Scientist: The target is a DUF2007 domain-containing protein from Gammaproteobacteria: MTALVCLFRHPNVLLVCHVRNVIDSAGIAVELRNMTLAGAAGELPMDQCEPQVWVARADHERARGLLREALEGPADVPADWVCPGCGERLDGAFDTCWQCATPRPPAAASP

The starting antibody Fv, numbered sequentially along each chain, is: VH: QVQLVQSGPEVKKPGTSMKISCKASGFTSPLLIIQWVRQARGQRLEWIGWIDTKNGKTNYAQKFQERVTITRDMSTSTAYMELSSLRSEDTAVYYCAANTFYERYLDYWGQGTLVTVSS VL: DIQMTQSPSSLSASVGDRVTITCRASQSIDNFLNWYQQKPGRAPKLLIYAASLSSSGVPSRFSGSGSGTDFTLTISSLQPEDFATYYCQQDYTSSYTFGQGTKLEIK

Modelled complex:
């Protein structure tokens, strides 16, 4: 029997999917929980039922290392940004808004 | 070396305000949340609220909602907690603690600040 | 708010004893429970997170178990430095709550 523990929780489904993909690509089995997709109205009905990534307890320490690397990365990882199309706040790891698919604006050129 | 350093002890009269600071140093993550927790002598730890240092968003315990303000100064990596309308029951050690938005347990703590409220 | 109730409130034990401390949540909190150790005049120190995972550098004699509403911290062979107060804390919501603590004293 394999005990599962929660590795990651976040209201942004796309970020949770990104984390799942990082962990899965390292060969660690992942269970996703509470992966409710927004309907046509775009409402989130759950207060404390965030999308989640779960892993086996035995894999947790290795998976945590991969998670930290993926989210915090090198010092030149882009800053968080606000979508110009819909106002959604996005983690710097994303280059496309999960709400309206607007891409990240290019950085202003410096003279 | 990662640490949280708080301002020194204070003695305050009832009805006044206090404001304590928590300076973060050595943290590599830009995703830091600063929590505030207090402990009266012989009592349990009591959560006050937190601030997300990246965007300034706060969340306060209902008990403190009307009296607490948590702020931050990104240029000095310092969070502040102000409590107004002080009462003798507010005498406690006040701690700051830190986590990231994706790891909610509190593995970094400040040294604590004793605030004494007396006439 | 989610109420966290610890048992016992205090406990006397000898070096070498096996010690068990329990924590009960007023609603299911899945595995989102942490354990802290606090010595007098010091800030709390994280021991266990996610109910059963050890924080870095925590001795293997400390273990946690449980899920849902009932949780246990176990010290398998008590050492002199383990005499302290222990707190559980839920992080199921972003509005944390702590148990009232369990004071572990030398017999």
């Amino acid at each position: 029997m394999t005990a599962l523990v929660c590795l990651f929780r976040h209201p942004n489904v796309l970020l949770v999917c990104h984390v799942r993909n990082v962990i899965d690509s390292a060969g660690i089995a992942v269970e996703l929980r509470n992966m409710t997709l927004a309907g046509a109205a775009g409402e989130l009905p759950m207060d404390q039922c965030e999308p989640q990534v779960w892993v086996a307890r035995a894999d947790h320490e290795r998976a945590r290392g991969l998670l930290r690397e993926a989210l915090e990365g090198p010092a030149d990882v882009p800053a968080d940004w606000v979508c110009p199309g819909c106002g959604e706040r996005l983690d710097g790891a994303f280059d496309t808004c999960w709400q309206c698919a607007t891409p990240r604006p290019p950085a202003a050129a410096s003279p | 070396q990662v640490q949280l350093v708080q301002s020194g002890p204070e003695v305050k009269k009832p009805g006044t305000s206090m404001k304590i600071s928590c300076k973060a140093s050595g943290f590599t993550s830009p995703l830091l949340i600063i929590q505030w927790v207090r402990q009266a002598r012989g009592q349990r730890l009591e959560w006050i609220g937190w601030i997300d240092t990246k965007n300034g968003k706060t969340n306060y315990a209902q008990k403190f909602q009307e009296r607490v303000t948590i702020t931050r100064d990104m240029s000095t990596s310092t969070a502040y907690m102000e409590l107004s309308s002080l009462r003798s029951e507010d005498t406690a050690v006040y701690y700051c603690a830190a986590n990231t938005f994706y790891e909610r347990y509190l593995d970094y703590w400040g040294q604590g600040t004793l605030v004494t409220v007396s006439s | 708010d989610i109420q966290m109730t610890q048992s016992p409130s205090s406990l006397s034990a000898s070096v070498g004893d096996r010690v068990t401390i329990t924590c009960r949540a007023s609603q299911s909190i899945d595995n989102f429970l942490n354990w802290y150790q606090q010595k007098p005049g010091r800030a709390p120190k994280l021991l266990i997170y996610a109910a059963s995972l050890s924080s870095s550098g925590v001795p293997s004699r400390f273990s946690g178990s449980g899920s849902g509403t009932d949780f246990t911290l176990t010290i398998s062979s008590l050492q002199p430095e383990d005499f302290a107060t222990y707190y559980c804390q839920q992080d199921y919501t972003s509005s944390y709550t702590f148990g009232q603590g369990t004071k572990l004293e030398i017999k």

Colleague: All structures and binding effects here are computed predictions, not measurements.

Scientist: VL N31, in CDR-L1, rests against target W54. Is the N31Q mutant predicted to bind more tightly?

Colleague: Yes, it is, and it becomes the reference. Q31 keeps W54, adds target V5 and hydrogen bonds to the backbone of target L4, although VL Y92 loses a backbone bond to target R9. The extra methylene probably lets the amide reach the target's strand.

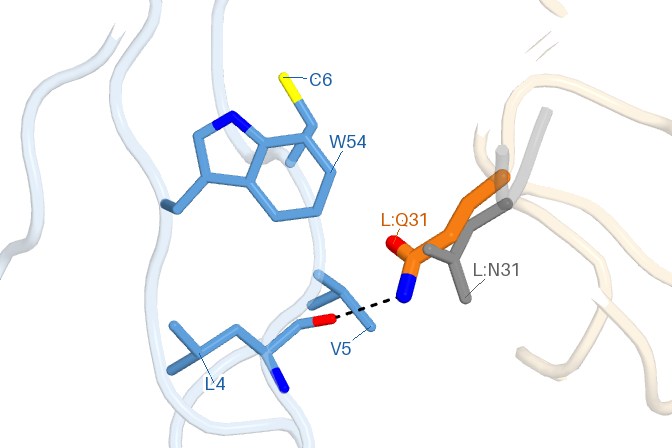
VL N31Q beside target L4, V5, C6 and W54, with the old side chain gray, the new one orange and the target blue. Throughout, dashed lines are the polar contacts of just the one model drawn; the text goes by what most predictions agree on, which may be fewer bonds.

Scientist: VH R104 lies against target R9 and pairs with E50. VL F32 touches target C6 and R9, Y49 meets H60 and R64, and VL D91 pairs with R9. Does VH R104G with VL F32Q/Y49E/D91Y improve complementarity?

Colleague: No, predicted binding worsens sharply, and no reliable binding mode emerges. Stripping away so many partners of R9 may be responsible, but the mutations can't be separated.

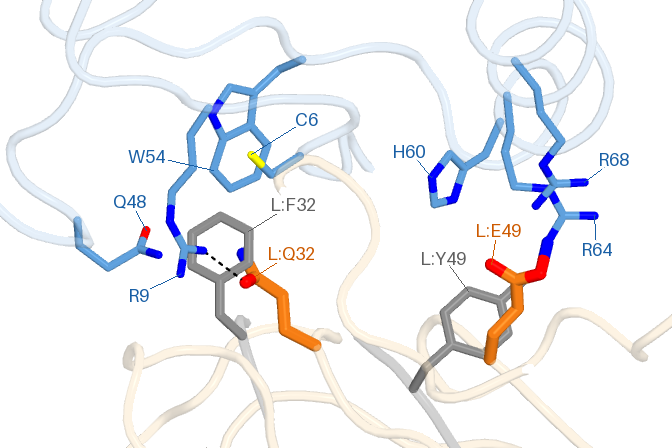
VL F32Q/Y49E with target C6, R9, Q48, W54, H60, R64 and R68.

Scientist: VL Y92, in CDR-L3, leans on target Q48. How does Y92F affect the favourability of binding?

Colleague: It is essentially unaffected in the model, so the reference stays. F92 still meets Q48, suggesting the hydroxyl is dispensable.

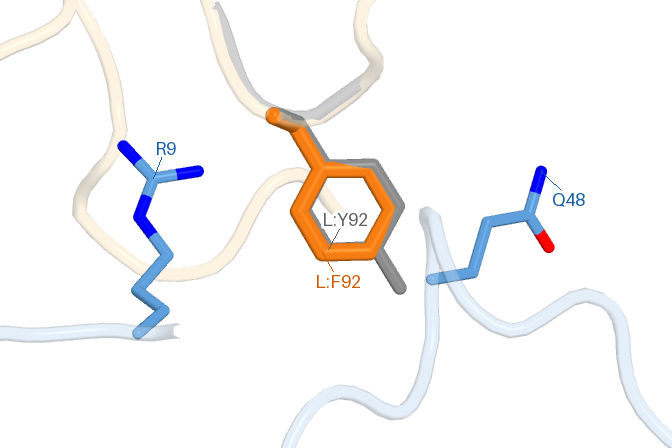
VL Y92F near target R9 and Q48, with the old binder overlaid on the new pose.

Scientist: VH L31 touches target E72, and Y105 hydrogen bonds to R64. VL S52 bonds to target R57, while L53 sits against V5, R57 and H60. Does VH L31H/Y105D with VL S52R/L53V reduce affinity?

Colleague: Yes, predicted affinity decreases. H31 bonds to target D91, D105 pairs with R64, and R52 lies against V5 and R57. However, V53 misses R57, and VH F101 loses target F8. Lost packing may outweigh the new polar contacts.

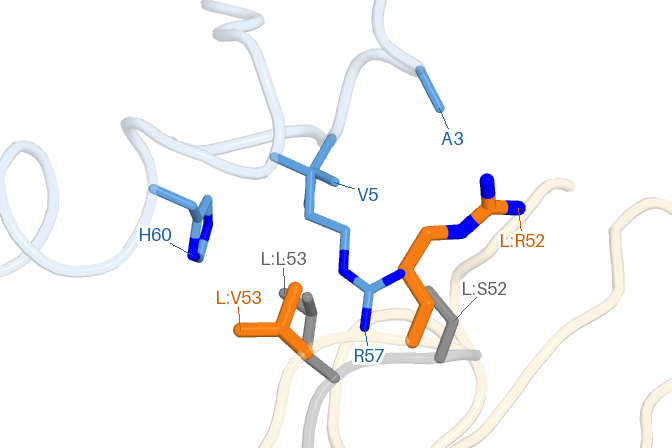
VL S52R/L53V with target A3, V5, R57 and H60.

Scientist: VH Y102, in CDR-H3, nestles among target F8, L67, R68, L71 and E72. VL S94 hydrogen bonds to target D47. Should I expect a boost from VH Y102R with VL F32L/Y49H/S94N, which also alters the rings at R9 and H60?

Colleague: No, expect a steep decline, with no convincing complex predicted. Arginine seems ill suited to a partly hydrophobic site beside R68, though any of these mutations could contribute.

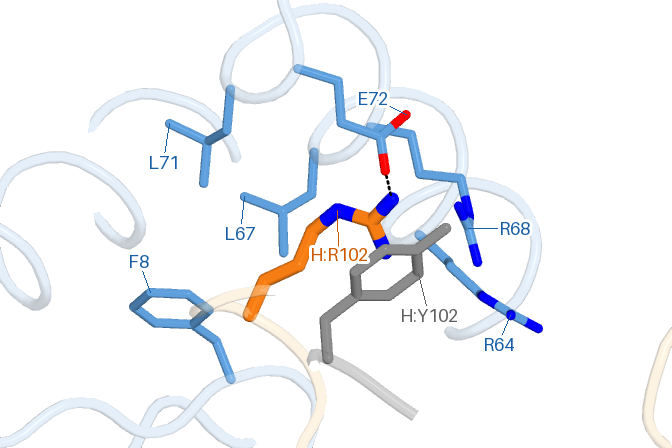
VH Y102R with target F8, R64, L67, R68, L71 and E72.

Scientist: VH P30 has no consistent target contact. VL S52 bonds to target R57, Y92 meets Q48, and T93 grazes D47 and Q48. Does VH P30N with VL S52A/Y92F/T93S bind more tightly than the reference?

Colleague: Yes, it is predicted to, and this mutant becomes the reference. N30 gains a backbone hydrogen bond to target E72, plausibly because it has the amide hydrogen that proline lacks. A52 keeps only the backbone bond to R57, while F92 and S93 keep their predecessors' contacts. No single mutation can be credited.

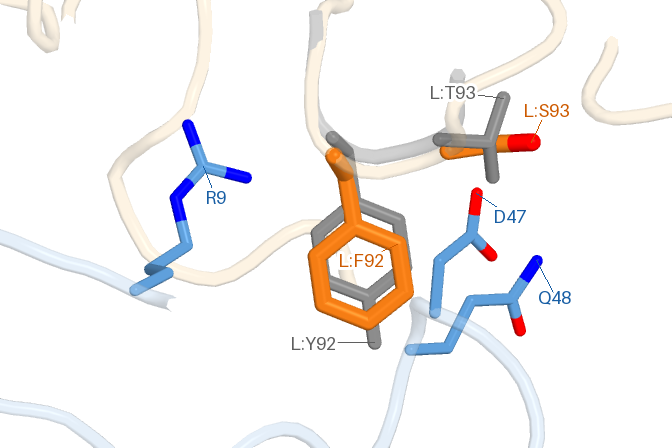
VL Y92F/T93S beside target R9, D47 and Q48.

Scientist: VL S95, in CDR-L3, makes no lasting contact with the target. Does S95T improve complementarity?

Colleague: No, predicted binding is unchanged, and serine stays. T95 doesn't engage the target either, so its methyl probably has nothing to fill.

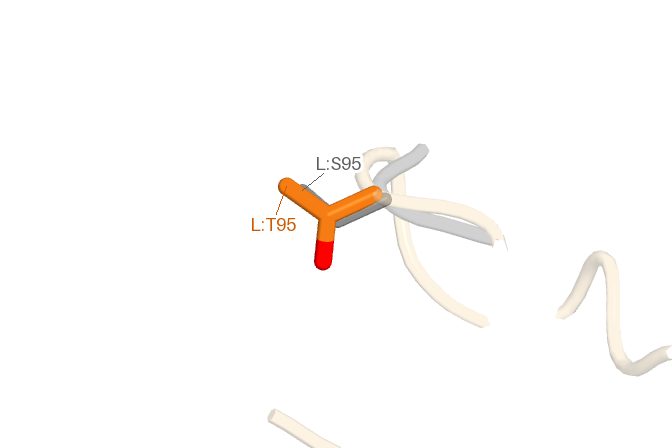
VL S95T, with no target residue near enough to draw.

Scientist: VL F32 covers target C6 and R9. How does F32N affect the favourability of binding?

Colleague: It goes down in the prediction. N32 only brushes R9, VL Q31 loses a bond to the C6 backbone, and VL D91 loses its salt bridge to R9. The ring seems to support its neighbours' contacts as well as its own.

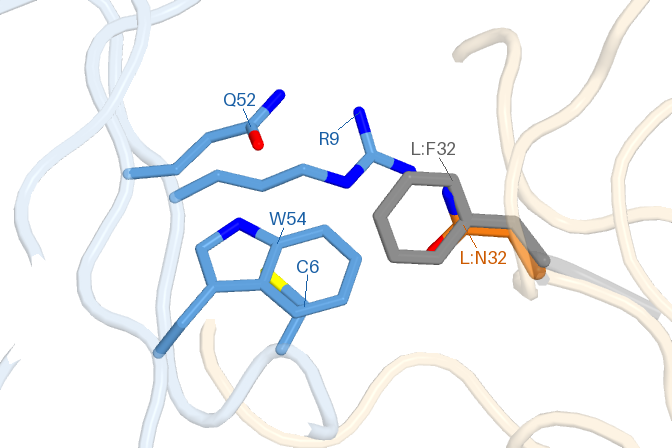
VL F32N with target C6, R9, Q52 and W54.

Scientist: VH R104 pairs with target E50. VL D30 has no regular partner, F32 covers target C6 and R9, and F92 meets Q48. Does VH R104K with VL D30Y/F32Y/F92I reduce affinity?

Colleague: Yes, predicted affinity falls greatly. Y30 and I92 touch Q48, and Y32 adds a hydrogen bond to target Q52. But K104 stays near the like-charged R9 without bridging to E50, and VL Q31 loses V5 and its bonds to the target backbone. Either loss could matter.

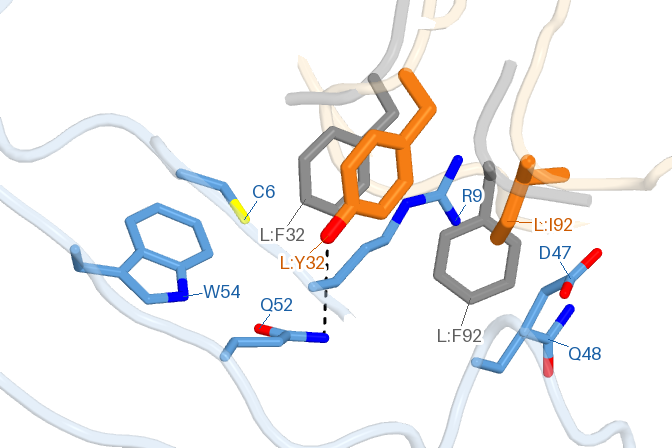
VL F32Y/F92I with target C6, R9, D47, Q48, Q52 and W54.

Scientist: VH R104 bridges to target E50 but sits beside the positive R9. Should I expect R104E to boost binding?

Colleague: No, expect a decline. E104 does form a salt bridge with R9, but gives up the packing against it and the bridge to E50. Those are apparently worth more than relieving the repulsion.

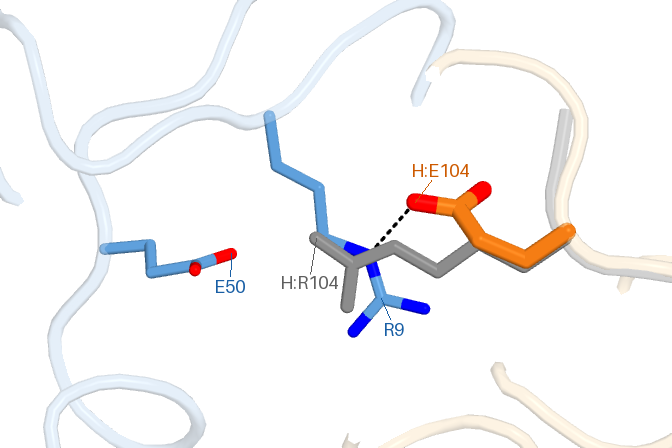
VH R104E with target R9 and E50.

Scientist: VL Q31 bonds to the backbone of target L4 and C6, A52 to R57, F92 meets Q48, and S93 skims D47 and Q48. Does restoring the starting VL with Q31N/A52S/F92Y/S93T give tighter binding?

Colleague: No, predicted binding is weaker. S52 regains its extra bond to R57, Y92 bonds through backbone to R9, and T93 rests on D47. N31 keeps only W54, and losing the strand is the likeliest cost, given the earlier N31Q result.

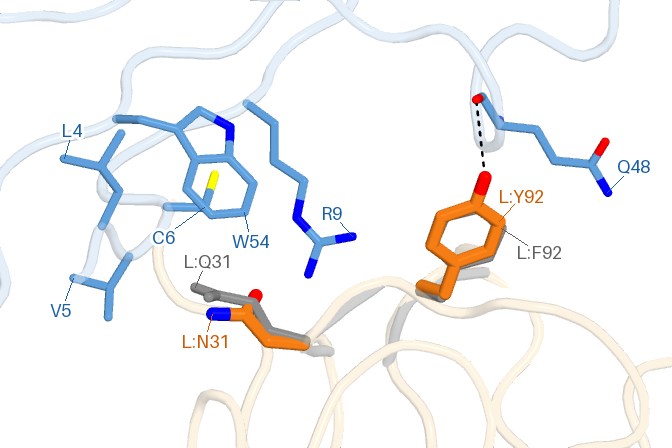
VL Q31N/F92Y with target L4, V5, C6, R9, Q48 and W54.

Scientist: VL L53, in CDR-L2, lies against target V5, R57 and H60. Does L53T improve complementarity?

Colleague: No, modelled binding is about the same, so leucine stays. T53 trades that packing for a hydrogen bond to R57, which may offset it, even though VL A52 loses R57 and VH E103 packs less against R64.

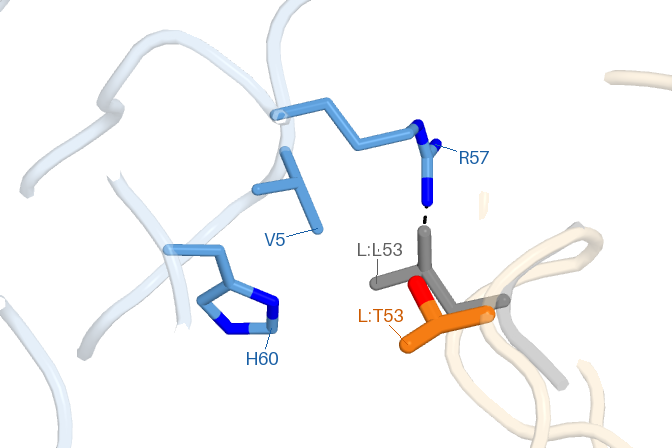
VL L53T with target V5, R57 and H60.

Scientist: VH D52 has no stable target contact, and Y102 sits between target F8 and the L67 to E72 helix. VL Q31 holds the target's strand, and F92 meets Q48. How does VH D52W/Y102R with VL Q31M/F92T affect favourability?

Colleague: It is predicted to drop steeply, leaving no trustworthy pose. Y102R is again a suspect without being isolated, and methionine cannot make the amide hydrogen bonds of Q31.

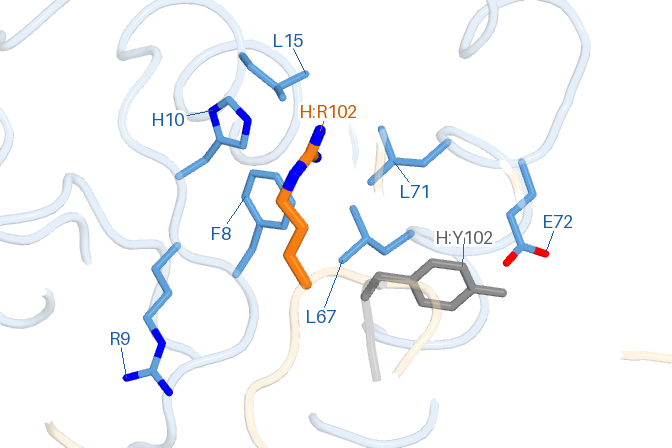
VH Y102R with target F8, R9, H10, L15, L67, L71 and E72.

Scientist: Does R104Y, replacing the VH arginine at target R9 and E50, reduce affinity?

Colleague: Yes, predicted affinity decreases greatly. Y104 lies against R9 and bonds to its backbone, but the E50 bridge goes, as does the bond from VH S29 to target E72. Missing E50 fits the other replacements, though the contacts don't fully explain the size of this drop.

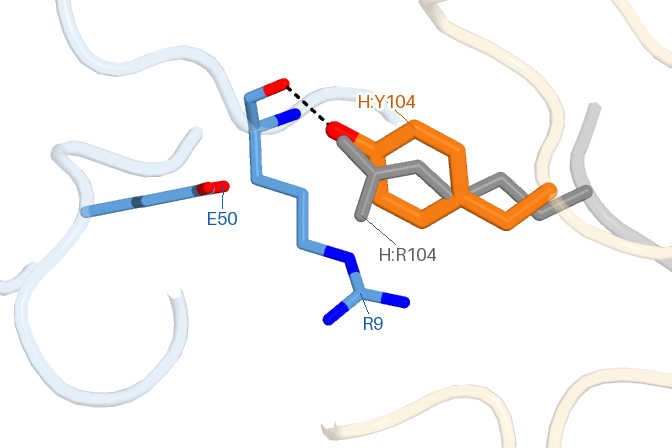
VH R104Y with target R9 and E50.

Scientist: VL S93 only skims target D47 and Q48. Should I expect S93T to boost binding?

Colleague: No, expect no change, so serine stays. T93 sits more snugly against both, but contact with this polar loop seems to add little here.

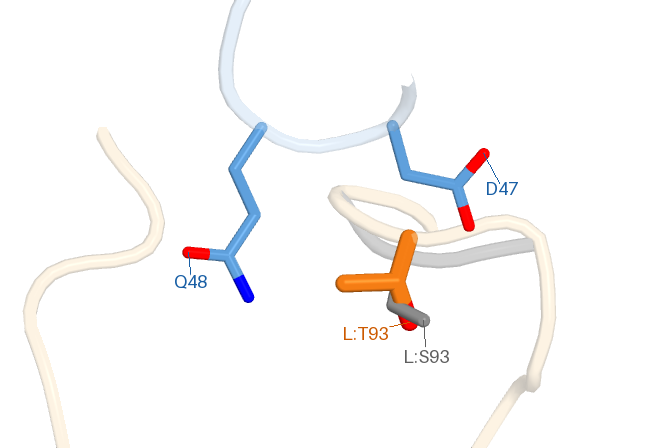
VL S93T with target D47 and Q48.

Scientist: VL F92 leans on target Q48. Does the F92I mutant bind more tightly than the reference?

Colleague: No, predicted binding is essentially unchanged, and F92 stays. I92 also meets Q48, so a ring seems unnecessary.

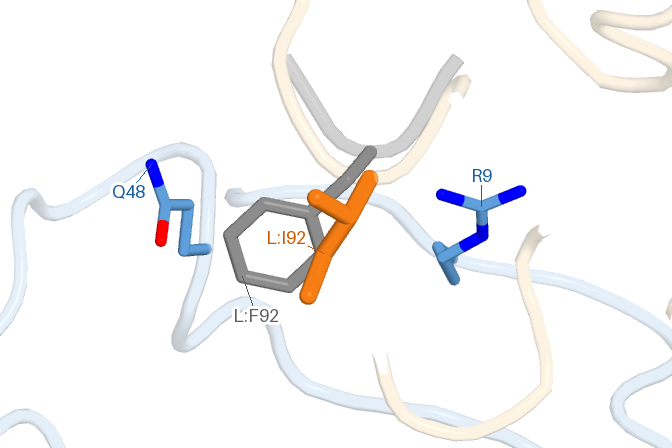
VL F92I with target R9 and Q48.

Scientist: VH T100 grazes target E72. VL F32 covers target C6 and R9, L53 meets V5, R57 and H60, and S94 bonds to D47. Does VH T100I with VL F32L/L53E/S94V improve complementarity?

Colleague: No, predicted binding worsens greatly. I100 still grazes E72, and E53 gains a salt bridge to R57 but loses V5 and H60. L32 misses C6, V94 releases D47, and VH Y102 loses its packing on R68. The losses may add up.

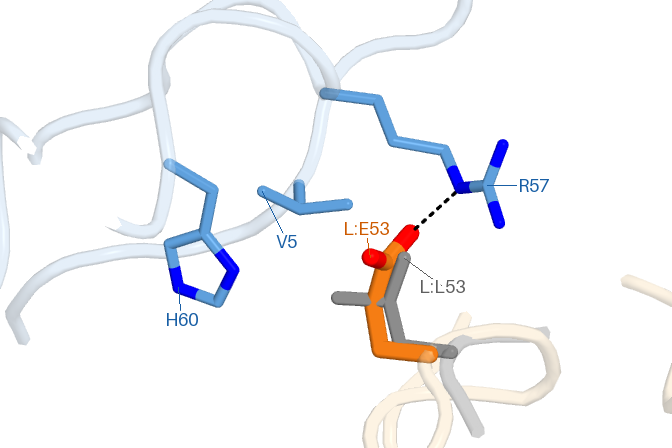
VL L53E with target V5, R57 and H60.

Scientist: Which design is best overall?

Colleague: The one with VH P30N and VL N31Q/S52A/Y92F/T93S. It is predicted to bind far better than the start, with moderate confidence in its interface: VH: QVQLVQSGPEVKKPGTSMKISCKASGFTSNLLIIQWVRQARGQRLEWIGWIDTKNGKTNYAQKFQERVTITRDMSTSTAYMELSSLRSEDTAVYYCAANTFYERYLDYWGQGTLVTVSS VL: DIQMTQSPSSLSASVGDRVTITCRASQSIDQFLNWYQQKPGRAPKLLIYAAALSSSGVPSRFSGSGSGTDFTLTISSLQPEDFATYYCQQDFSSSYTFGQGTKLEIK

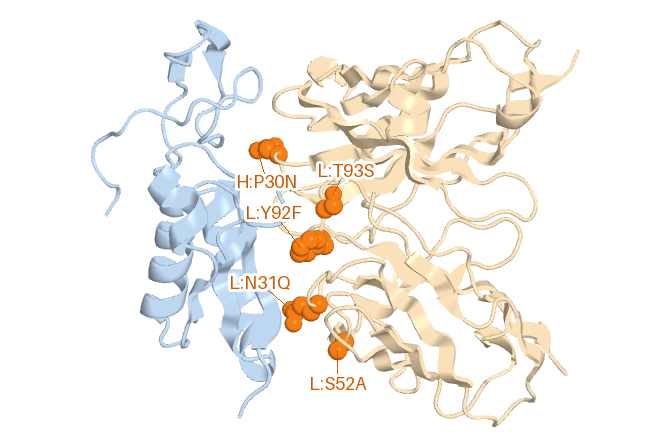
The final complex, with the target pale blue, the binder pale orange and the changed side chains as orange spheres.

Scientist: What does this target want from a binder?

Colleague: The predictions favor glutamine at VL 31 to reach the backbone of target L4 and C6. Around target R9, they favor phenylalanine at VL 32, aspartate at VL 91, and arginine at VH 104, which also pairs with E50.

In the model, VH F101 and Y102 cover target F8 and nearby leucines, VH E103 pairs with R64 and R68, and VH S29 and N30 bond to E72. VL Y49 meets H60 and R64, and VL S94 holds D47. These positions and VL 91 are never changed alone, so their individual roles are less certain.

VL 92 accepts tyrosine, phenylalanine or isoleucine, VL 53 leucine or threonine, and VL 93 and 95 serine or threonine. The predictions argue against shortening VL Q31, shrinking VL F32, replacing VH R104, or assuming that a new salt bridge will repay lost packing.